User: An aspartate between an isoleucine and a threonine marks this site on a Crocosphaera methyl-accepting chemotaxis protein.

Target: MTQKMAQESESYRRTEDIKKVLQVADIFEETSQQMKKLKIEDEKLQEYQMGFADIYQGNADTTRQFVAALNDKDIDTAKLMQQQVQQLGKKEQEFGAKMKDYCQDN

Starting antibody Fv: VH: QVQLQQSGPELVRPGASVKMSCKASGYKLTLLAMHWVKQRPGQALEWIGMIVQNTGTTTLNQKFRGKATLNVDKSSNTAYMQLSSLTSEDSAVYYCARRGESSSYWGQGTTLTVSS VL: DIQMTQSPASLSASVGETVTITCRASENINNELTWYQQKQGKSPQLLVYNANNLGEGVPSRFSGSGSGTQFSLKINSLQPEDFGGYFCQHYYSVPLTFGGGTKLEVK

The predicted pose of the binder on its target:
């Protein structure tokens, strides 16, 4: 395989990976919207509901910004977005633990 | 080409604050992270931090936490840096820059002189 | 923080000589290193990106090499316009840090 053909094959694989990443962002956004639609009467659970919705929307937005930065060869922005996804993951873990504790006491 | 135009030189007294600007213009402004760099005569360059132009997302070198504040005006494609509680150690040339994989664009520098 | 140790701090050479400047990273930075040239009173200009790729319009007498923690900039057959400042910068992680710089002076 020539070097040019190998580069073209790698480019096609990268394009499919980006497409799958954007599909994950769409799933995060849909999950956020569904979370907002849940009818919850408990005020503390409403707080957790909105917190999770914000985290999922944040993941969708940050993932899309990451892909846009990669496409523009904006490596500094892309690395910052990657760190932000990690921070959102930590926030999700913290919210999950708080909600579990709250539900166990009630 | 991308051009970064920085605000003019500043002469200020100790204890004051200063706000300097960096306006980006040119073809294909797709590099969104604006970096700020300090250069004192005879010393290594220091990275102050960066701010993403379209979101305002920032990260600072911990050395400059409390000293530097980065902001953007999304509508005018302009980034700002404010330096507070100025001392003679803050006298330097300050650059803004945008970087891609194979490219680097720097402003002309803003000279800050802190004098009693 | 990743520290960049650049050497030598100053270097005297004649037109036509070949010189080498080095940067060492305190941790692995893969190939994520840029070399800059800075003339006195001017903004930095990119010479080499990703450790060994020449920037656009940079003369072929410049070359970069290295990966991991050891990097070099080589200038073959120095020209009068090559005298000035040189420094490296990594962009592997924040904070981005610079080498201490090398002042290349005419002998």
């Amino acid at each position: 395989m020539t070097q040019k053909m190998a580069q073209e094959s790698e480019s096609y694989r990268r394009t499919e990976d980006i497409k799958k990443v954007l599909q994950v962002a769409d799933i995060f956004e849909e999950t956020s919207q569904q979370m907002k639609k849940l009818k919850i009467e408990d005020e503390k659970l409403q707080e957790y509901q909105m917190g999770f919705a914000d985290i999922y929307q944040g993941n969708a937005d940050t993932t899309r910004q990451f892909v846009a930065a990669l496409n523009d060869k904006d490596i500094d922005t892309a690395k910052l977005m990657q760190q932000q996804v990690q921070q959102l993951g930590k926030k999700e873990q913290e919210f999950g633990a708080k909600m579990k504790d709250y539900c166990q006491d009630n | 080409q991308v051009q970064l135009q920085q605000s003019g030189p500043e002469l200020v007294r100790p204890g004051a604050s200063v706000k300097m600007s960096c306006k980006a213009s040119g073809y294909k402004l797709t590099l969104l992270a604006m970096h700020w760099v300090k250069q004192r005569p005879g010393q290594a360059l220091e990275w102050i931090g960066m701010i993403v132009q379209n979101t305002g997302t920032t990260t600072l070198n911990q050395k400059f936490r409390g000293k530097a504040t980065l902001n953007v005006d999304k509508s005018s494609n302009t980034a700002y840096m404010q330096l507070s509680s100025l001392t003679s150690e803050d006298s330097a040339v300050y650059y803004c820059a945008r970087r891609g994989e194979s490219s680097s664009y720097w402003g002309q520098g803003t000279t800050l002189t802190v004098s009693s | 923080d990743i520290q960049m140790t650049q050497s030598p701090a100053s270097l005297s050479a004649s037109v036509g000589e070949t010189v080498t400047i080095t940067c060492r990273a305190s941790e692995n930075i893969n190939n994520e290193l840029t070399w800059y040239q800075q003339k006195q009173g001017k903004s930095p200009q990119l010479l080499v990106y990703n450790a060994n790729n020449l920037g656009e319009g940079v003369p072929s007498r410049f070359s970069g090499s290295g990966s991991g923690t050891q990097f070099s900039l080589k200038i073959n057959s120095l020209q009068p316009e090559d005298f000035g400042g040189y420094f490296c910068q990594h962009y592997y992680s924040v904070p981005l840090t610079f080498g201490g710089g090398t002042k290349l002076e005419v002998k």

How should I read the designs?

Reply: Every structure and outcome comes from prediction, with no binding measured. Numbering is sequential along each chain. Antibody residues are marked VH or VL; unmarked ones, like that aspartate, Asp76, are the target's.

User: Would you expect VH L32F+R99S+G100A + VL E32P to help engagement?

Reply: No, it should hinder it greatly. No reliable pose emerges. The mutations remove two salt bridges, VH Arg99 to Asp76 and VL Glu32 to Lys79, a plausible cause. The start remains the best design so far.

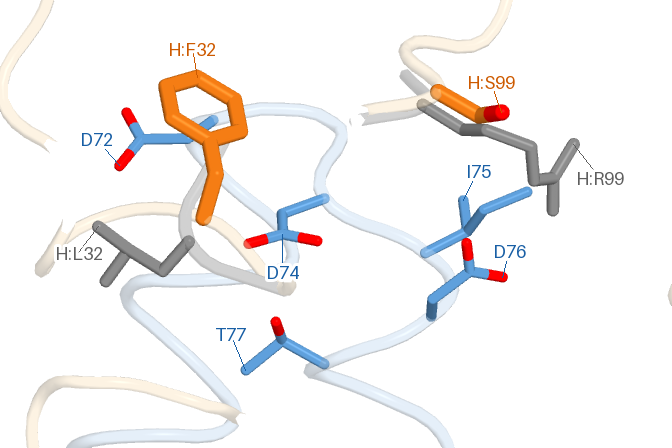
VH L32F+R99S overlaid on the earlier pose near Asp74 and Asp76, with old side chains gray, new ones orange and target residues blue. Here and below, any dashes link polar atoms that lie close in one sampled model; the text follows the consensus of the predictions, so the two can differ.

User: Can VH L29Y+A33P+V52D+T55L be regarded as beneficial?

Reply: No, it is predicted to be highly detrimental, with no dependable pose. VH Ala33 hydrogen-bonds to Thr77 through its backbone, and proline lacks an amide hydrogen to donate. Aspartate also puts charge where VH Val52 rests against Thr77.

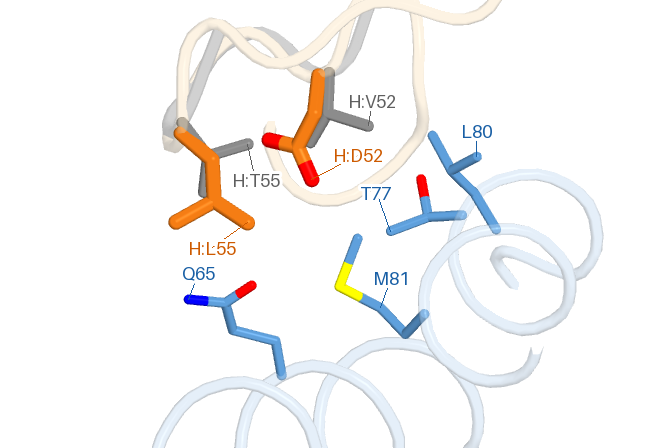
VH T55L+V52D overlaid on the earlier pose near Gln65 and Thr77.

User: If you tried VH L31F+E101R + VL Y92K, what would you anticipate?

Reply: A decline in predicted binding. The pose becomes uncertain. VH Leu31 originally lies against Asp74, while the new positive charges replace residues near Lys73 and Lys79 and might be repelled.

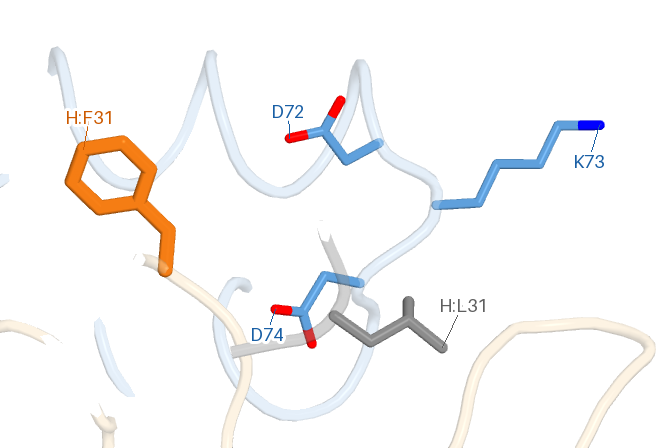
VH L31F overlaid on the earlier pose near Asp72, Lys73 and Asp74.

User: Does the VH A33P+V52D+T57G variant hold on more tightly?

Reply: Seemingly not; its modelled grip loosens sharply. Both mutations facing Thr77 recur, and glycine removes the VH Thr57 side chain that meets Leu80 and Met81. Without a trustworthy pose, blame cannot be divided.

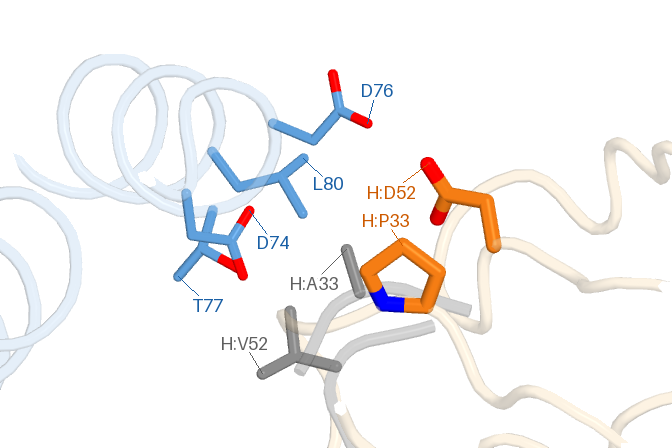
VH A33P+V52D near Asp76, Thr77 and Leu80.

User: Predict the consequence of VH T30I+V52E+E101D + VL E32D.

Reply: Probably much weaker engagement, with no settled pose. Another acid replaces VH Val52, suggesting charge suits that packing spot poorly. The shorter VL Asp32 may also struggle to reach Lys79.

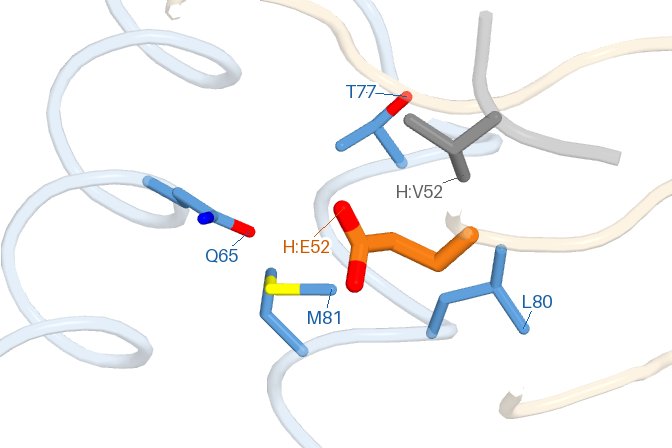
VH V52E near Gln65, Thr77 and Leu80.

User: Statement: VH L31F+L32W+G100Y would impair recognition. True?

Reply: True, predicted recognition suffers. The antibody cannot be placed confidently. Three aromatic rings may crowd the Lys73–Asp74 loop, where VH Leu31 packs and the VH Leu32 backbone makes a hydrogen bond.

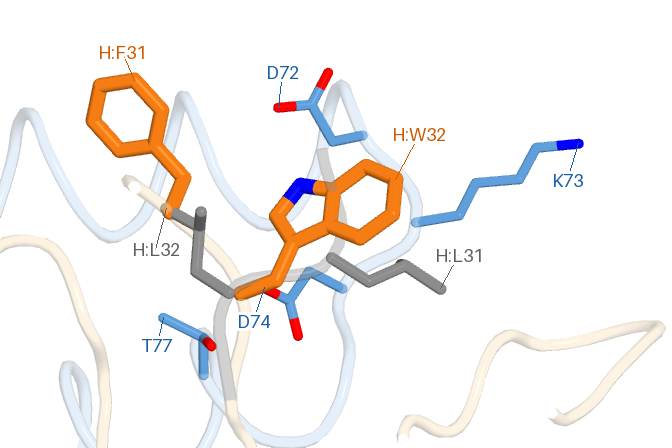
VH L31F+L32W overlaid on the earlier pose near Lys73 and Asp74.

User: Would you expect VH L31R+E101Q + VL Y91S+V94S to help?

Reply: No, it should hinder engagement. Arginine near Asp74 looks attractive, but no convincing pose forms. Losing the VL Tyr91 ring, which covers Ile75, may contribute.

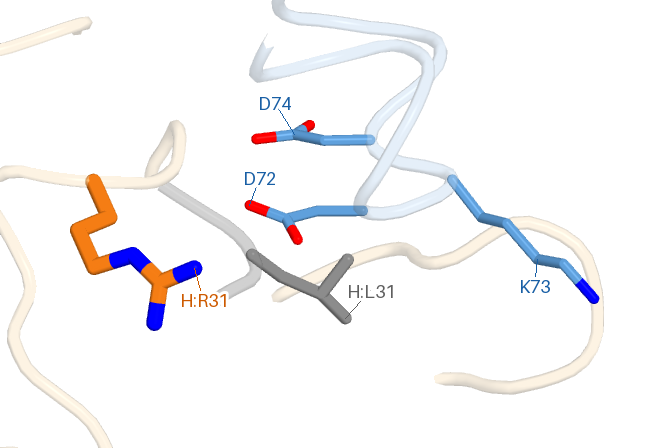
VH L31R overlaid on the earlier pose near Asp72 and Asp74.

User: Can VH T30L+T55F+R99L be considered beneficial?

Reply: No, it is predicted to be very harmful, leaving the pose unresolved. VH Thr30 touches Asp72 and VH Thr55 grazes Gln65 beforehand, but the likelier loss is the Asp76 salt bridge, which leucine cannot make.

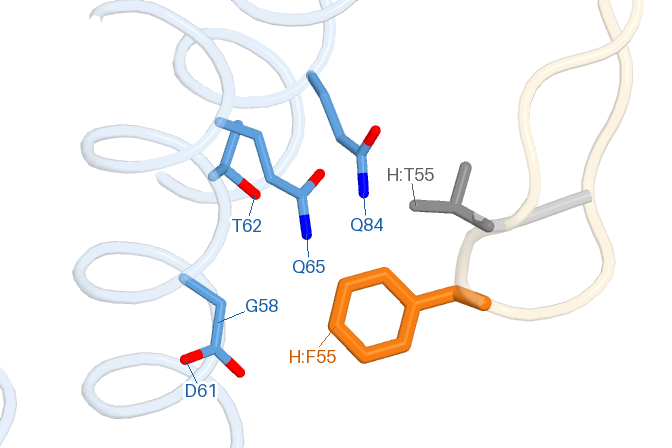
VH T55F overlaid on the earlier pose near Asp61 and Gln65.

User: What would you anticipate from VH L31I+Q53R+S103R?

Reply: A decline in computed binding, with no clear pose. Of the replaced residues, only VH Leu31 has a steady partner, Asp74, so the contacts explain little.

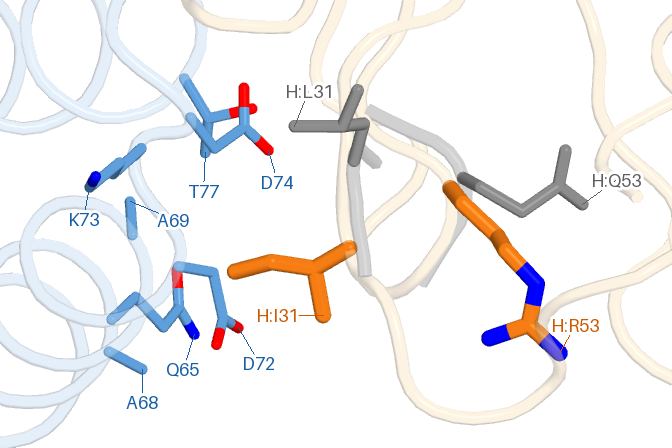
VH L31I+Q53R overlaid on the earlier pose near Gln65, Asp72 and Asp74.

User: Does VH L32T+T59N+S103Y + VL Y92L hold on more tightly?

Reply: Seemingly yes, in the model, and it becomes the best design so far. Where leucine offered a backbone bond, VH Thr32 hydrogen-bonds to Asp74 and packs against Asp72. VH Tyr103 reaches the Asp72 backbone, where serine had no steady contact. Hydroxyl donors plausibly suit this oxygen-rich patch, though no mutation is isolated.

VH Asn59 only brushes Leu80, and VL Leu92 keeps the backbone bond to Lys79. VH Val52 and VH Asn54 gain Gln65, while VH Thr30, VH Leu31 and VH Ala33 lose their earlier contacts.

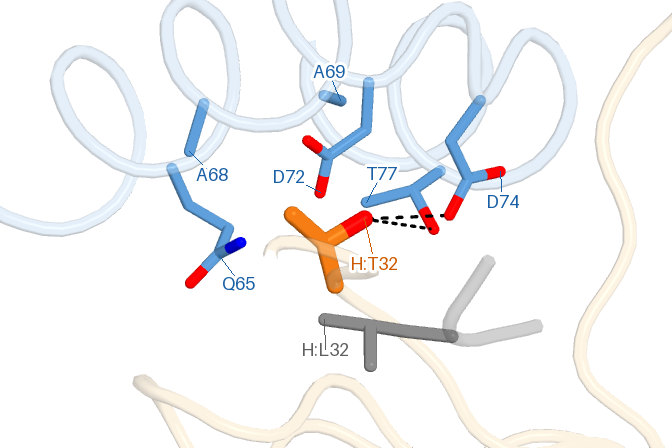
VH L32T near Ala68, Asp72 and Asp74.

User: Predict the consequence of VH L31I+T32I+N54S+Y103G.

Reply: Probably far weaker engagement than the best design so far. The pose is no longer credible. The hydroxyls facing Asp74 and Asp72 disappear, and serine may be too short to replace VH Asn54 at Gln65.

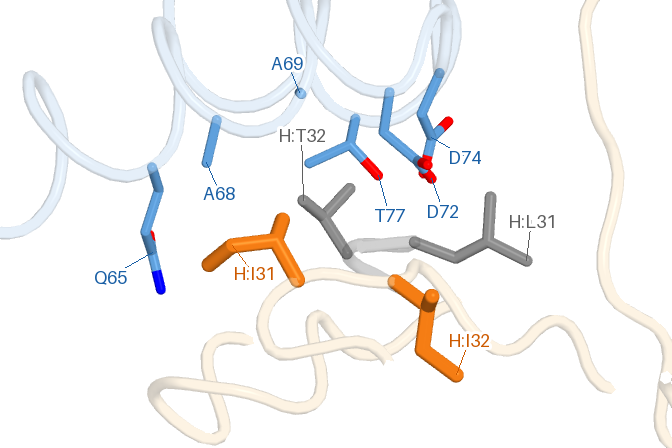
VH T32I+L31I near Asp72 and Asp74.

User: Statement: VH T30I+L31V + VL L92I would impair recognition. True?

Reply: Not true; predicted recognition stays about steady, and the mutations are not kept. VH position 30 still has no steady contact, and VH position 31 still skims Asp72. VL Ile92 retains the backbone bond to Lys79, which needs no particular side chain.

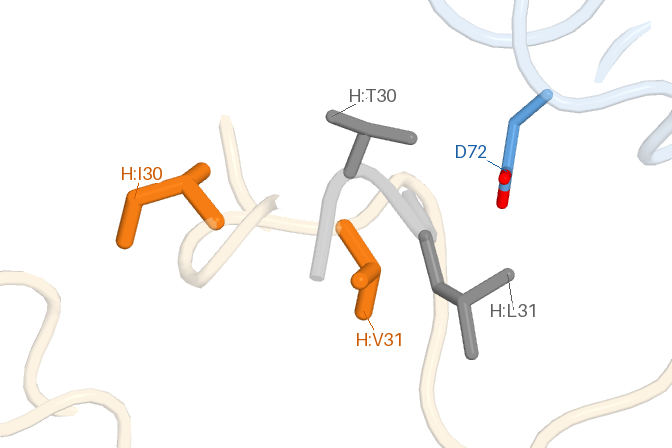
VH L31V+T30I near Asp72.

User: Would you expect VH T32L+N54F+Y103S to help?

Reply: No, it should hinder engagement severely. Two reversions undo the new contacts with Asp72 and Asp74, and phenylalanine cannot replace the side-chain hydrogen bond to Gln65. No reliable pose remains.

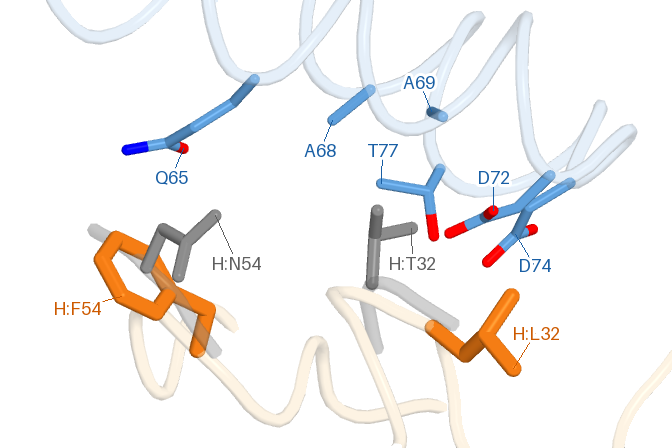
VH T32L+N54F near Gln65, Asp72 and Asp74.

User: Can VH L31I+T55I+T57L be regarded as beneficial?

Reply: Yes, it is predicted to be, making it the best design so far. VH position 55 shifts from Asp61 and Gln65 to Met81, a natural hydrophobic partner for isoleucine. That may outweigh VH Leu57 giving up threonine's hydrogen bond to Gln84 for light contact with Met81 and Gln84. VH Ile31 has no steady partner, while VH Tyr103 adds a bond to Asp72.

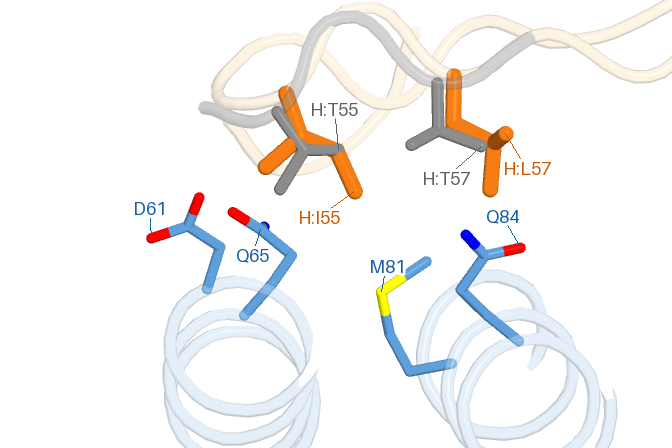
VH T55I+T57L near Asp61, Gln65, Met81 and Gln84.

User: If you tried VH T32I+V52S+R99F+Y103N, what would you anticipate?

Reply: A steep decline in predicted binding, with no trustworthy pose. It alters both residues contacting Asp72, shrinks the valine lying against Gln65 and Thr77, and removes the Asp76 salt bridge. Any could matter.

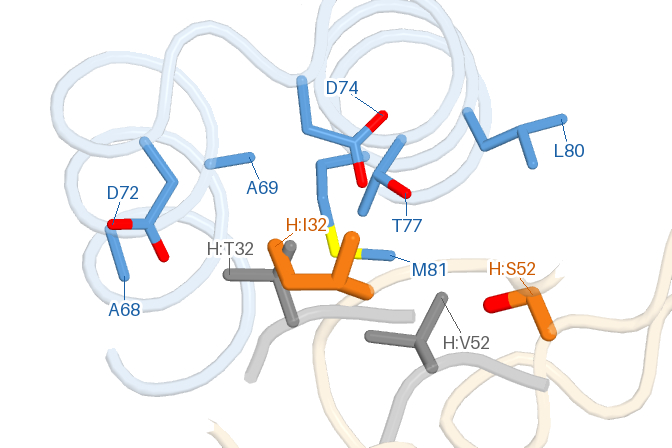
VH T32I+V52S near Asp72, Asp74 and Thr77.

User: Does VH I55V+L57I+Y103K hold on more tightly?

Reply: Seemingly not; its modelled grip loosens greatly. VH Val55 still meets Met81 and VH Ile57 still makes only glancing contacts, but VH Lys103 loses both hydrogen bonds to Asp72. That points to the tyrosine, and suggests positive charge is no substitute for its shape and hydroxyl.

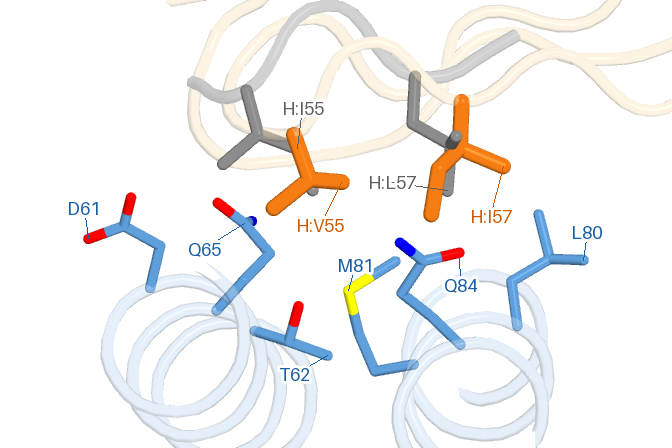
VH I55V+L57I near Leu80, Met81 and Gln84.

User: Predict the consequence of VH Q53L+R98H+E101S.

Reply: Probably stronger engagement, so these mutations are kept. VH Leu53, like the glutamine, has no steady contact, and VH His98 newly grazes Asp74. VH Ser101 trades a backbone hydrogen bond with Lys73 for faint contact with Lys73 and Ile75, while VH Leu57 settles against Gln84. These shifts do not clearly explain the gain.

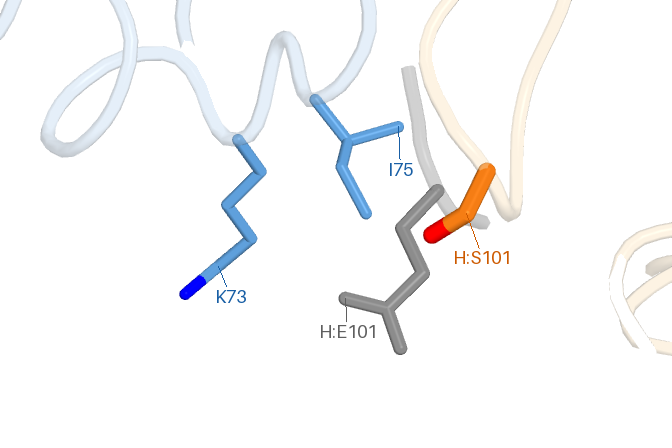
VH E101S near Lys73 and Ile75.

User: Which design is best overall?

Reply: That last one, predicted to be far better than the start, with moderate confidence in its interface. It carries VH L31I+L32T+Q53L+T55I+T57L+T59N+R98H+E101S+S103Y + VL Y92L.

Final sequence: VH: QVQLQQSGPELVRPGASVKMSCKASGYKLTITAMHWVKQRPGQALEWIGMIVLNIGLTNLNQKFRGKATLNVDKSSNTAYMQLSSLTSEDSAVYYCAHRGSSYSYWGQGTTLTVSS VL: DIQMTQSPASLSASVGETVTITCRASENINNELTWYQQKQGKSPQLLVYNANNLGEGVPSRFSGSGSGTQFSLKINSLQPEDFGGYFCQHYLSVPLTFGGGTKLEVK

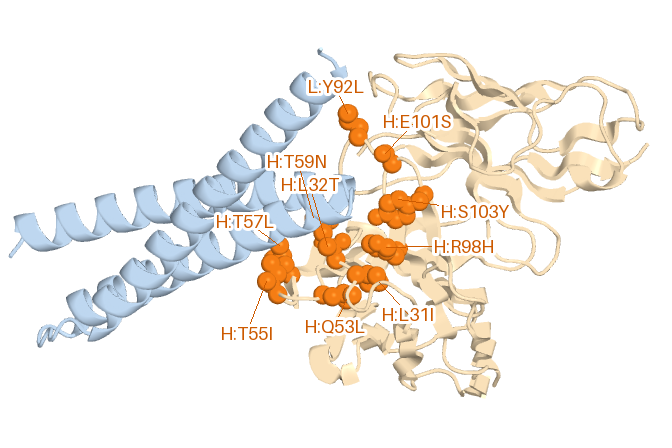
The final complex, with the target pale blue, the binder pale orange and side chains that differ from the start as orange spheres.

User: What does this target want from a binder?

Reply: The predictions favor salt bridges from VH Arg99 to Asp76 and VL Glu32 to Lys79, with hydrogen-bonding side chains nearby: small VH Thr32 at Asp74, long aromatic VH Tyr103 at Asp72, and VH Asn54 at Gln65. They also favor hydrophobic packing by VH Met50, Val52, Ile55 and Leu57 along Thr77, Leu80 and Met81, and by VL Tyr91 on Ile75. VH positions 30 and 31 and VL position 92 appear to tolerate aliphatic swaps.

They argue against breaking either salt bridge, placing acids at VH position 52, or replacing VH Thr32 or VH Tyr103. Since mutations always come in groups, each preference remains an inference.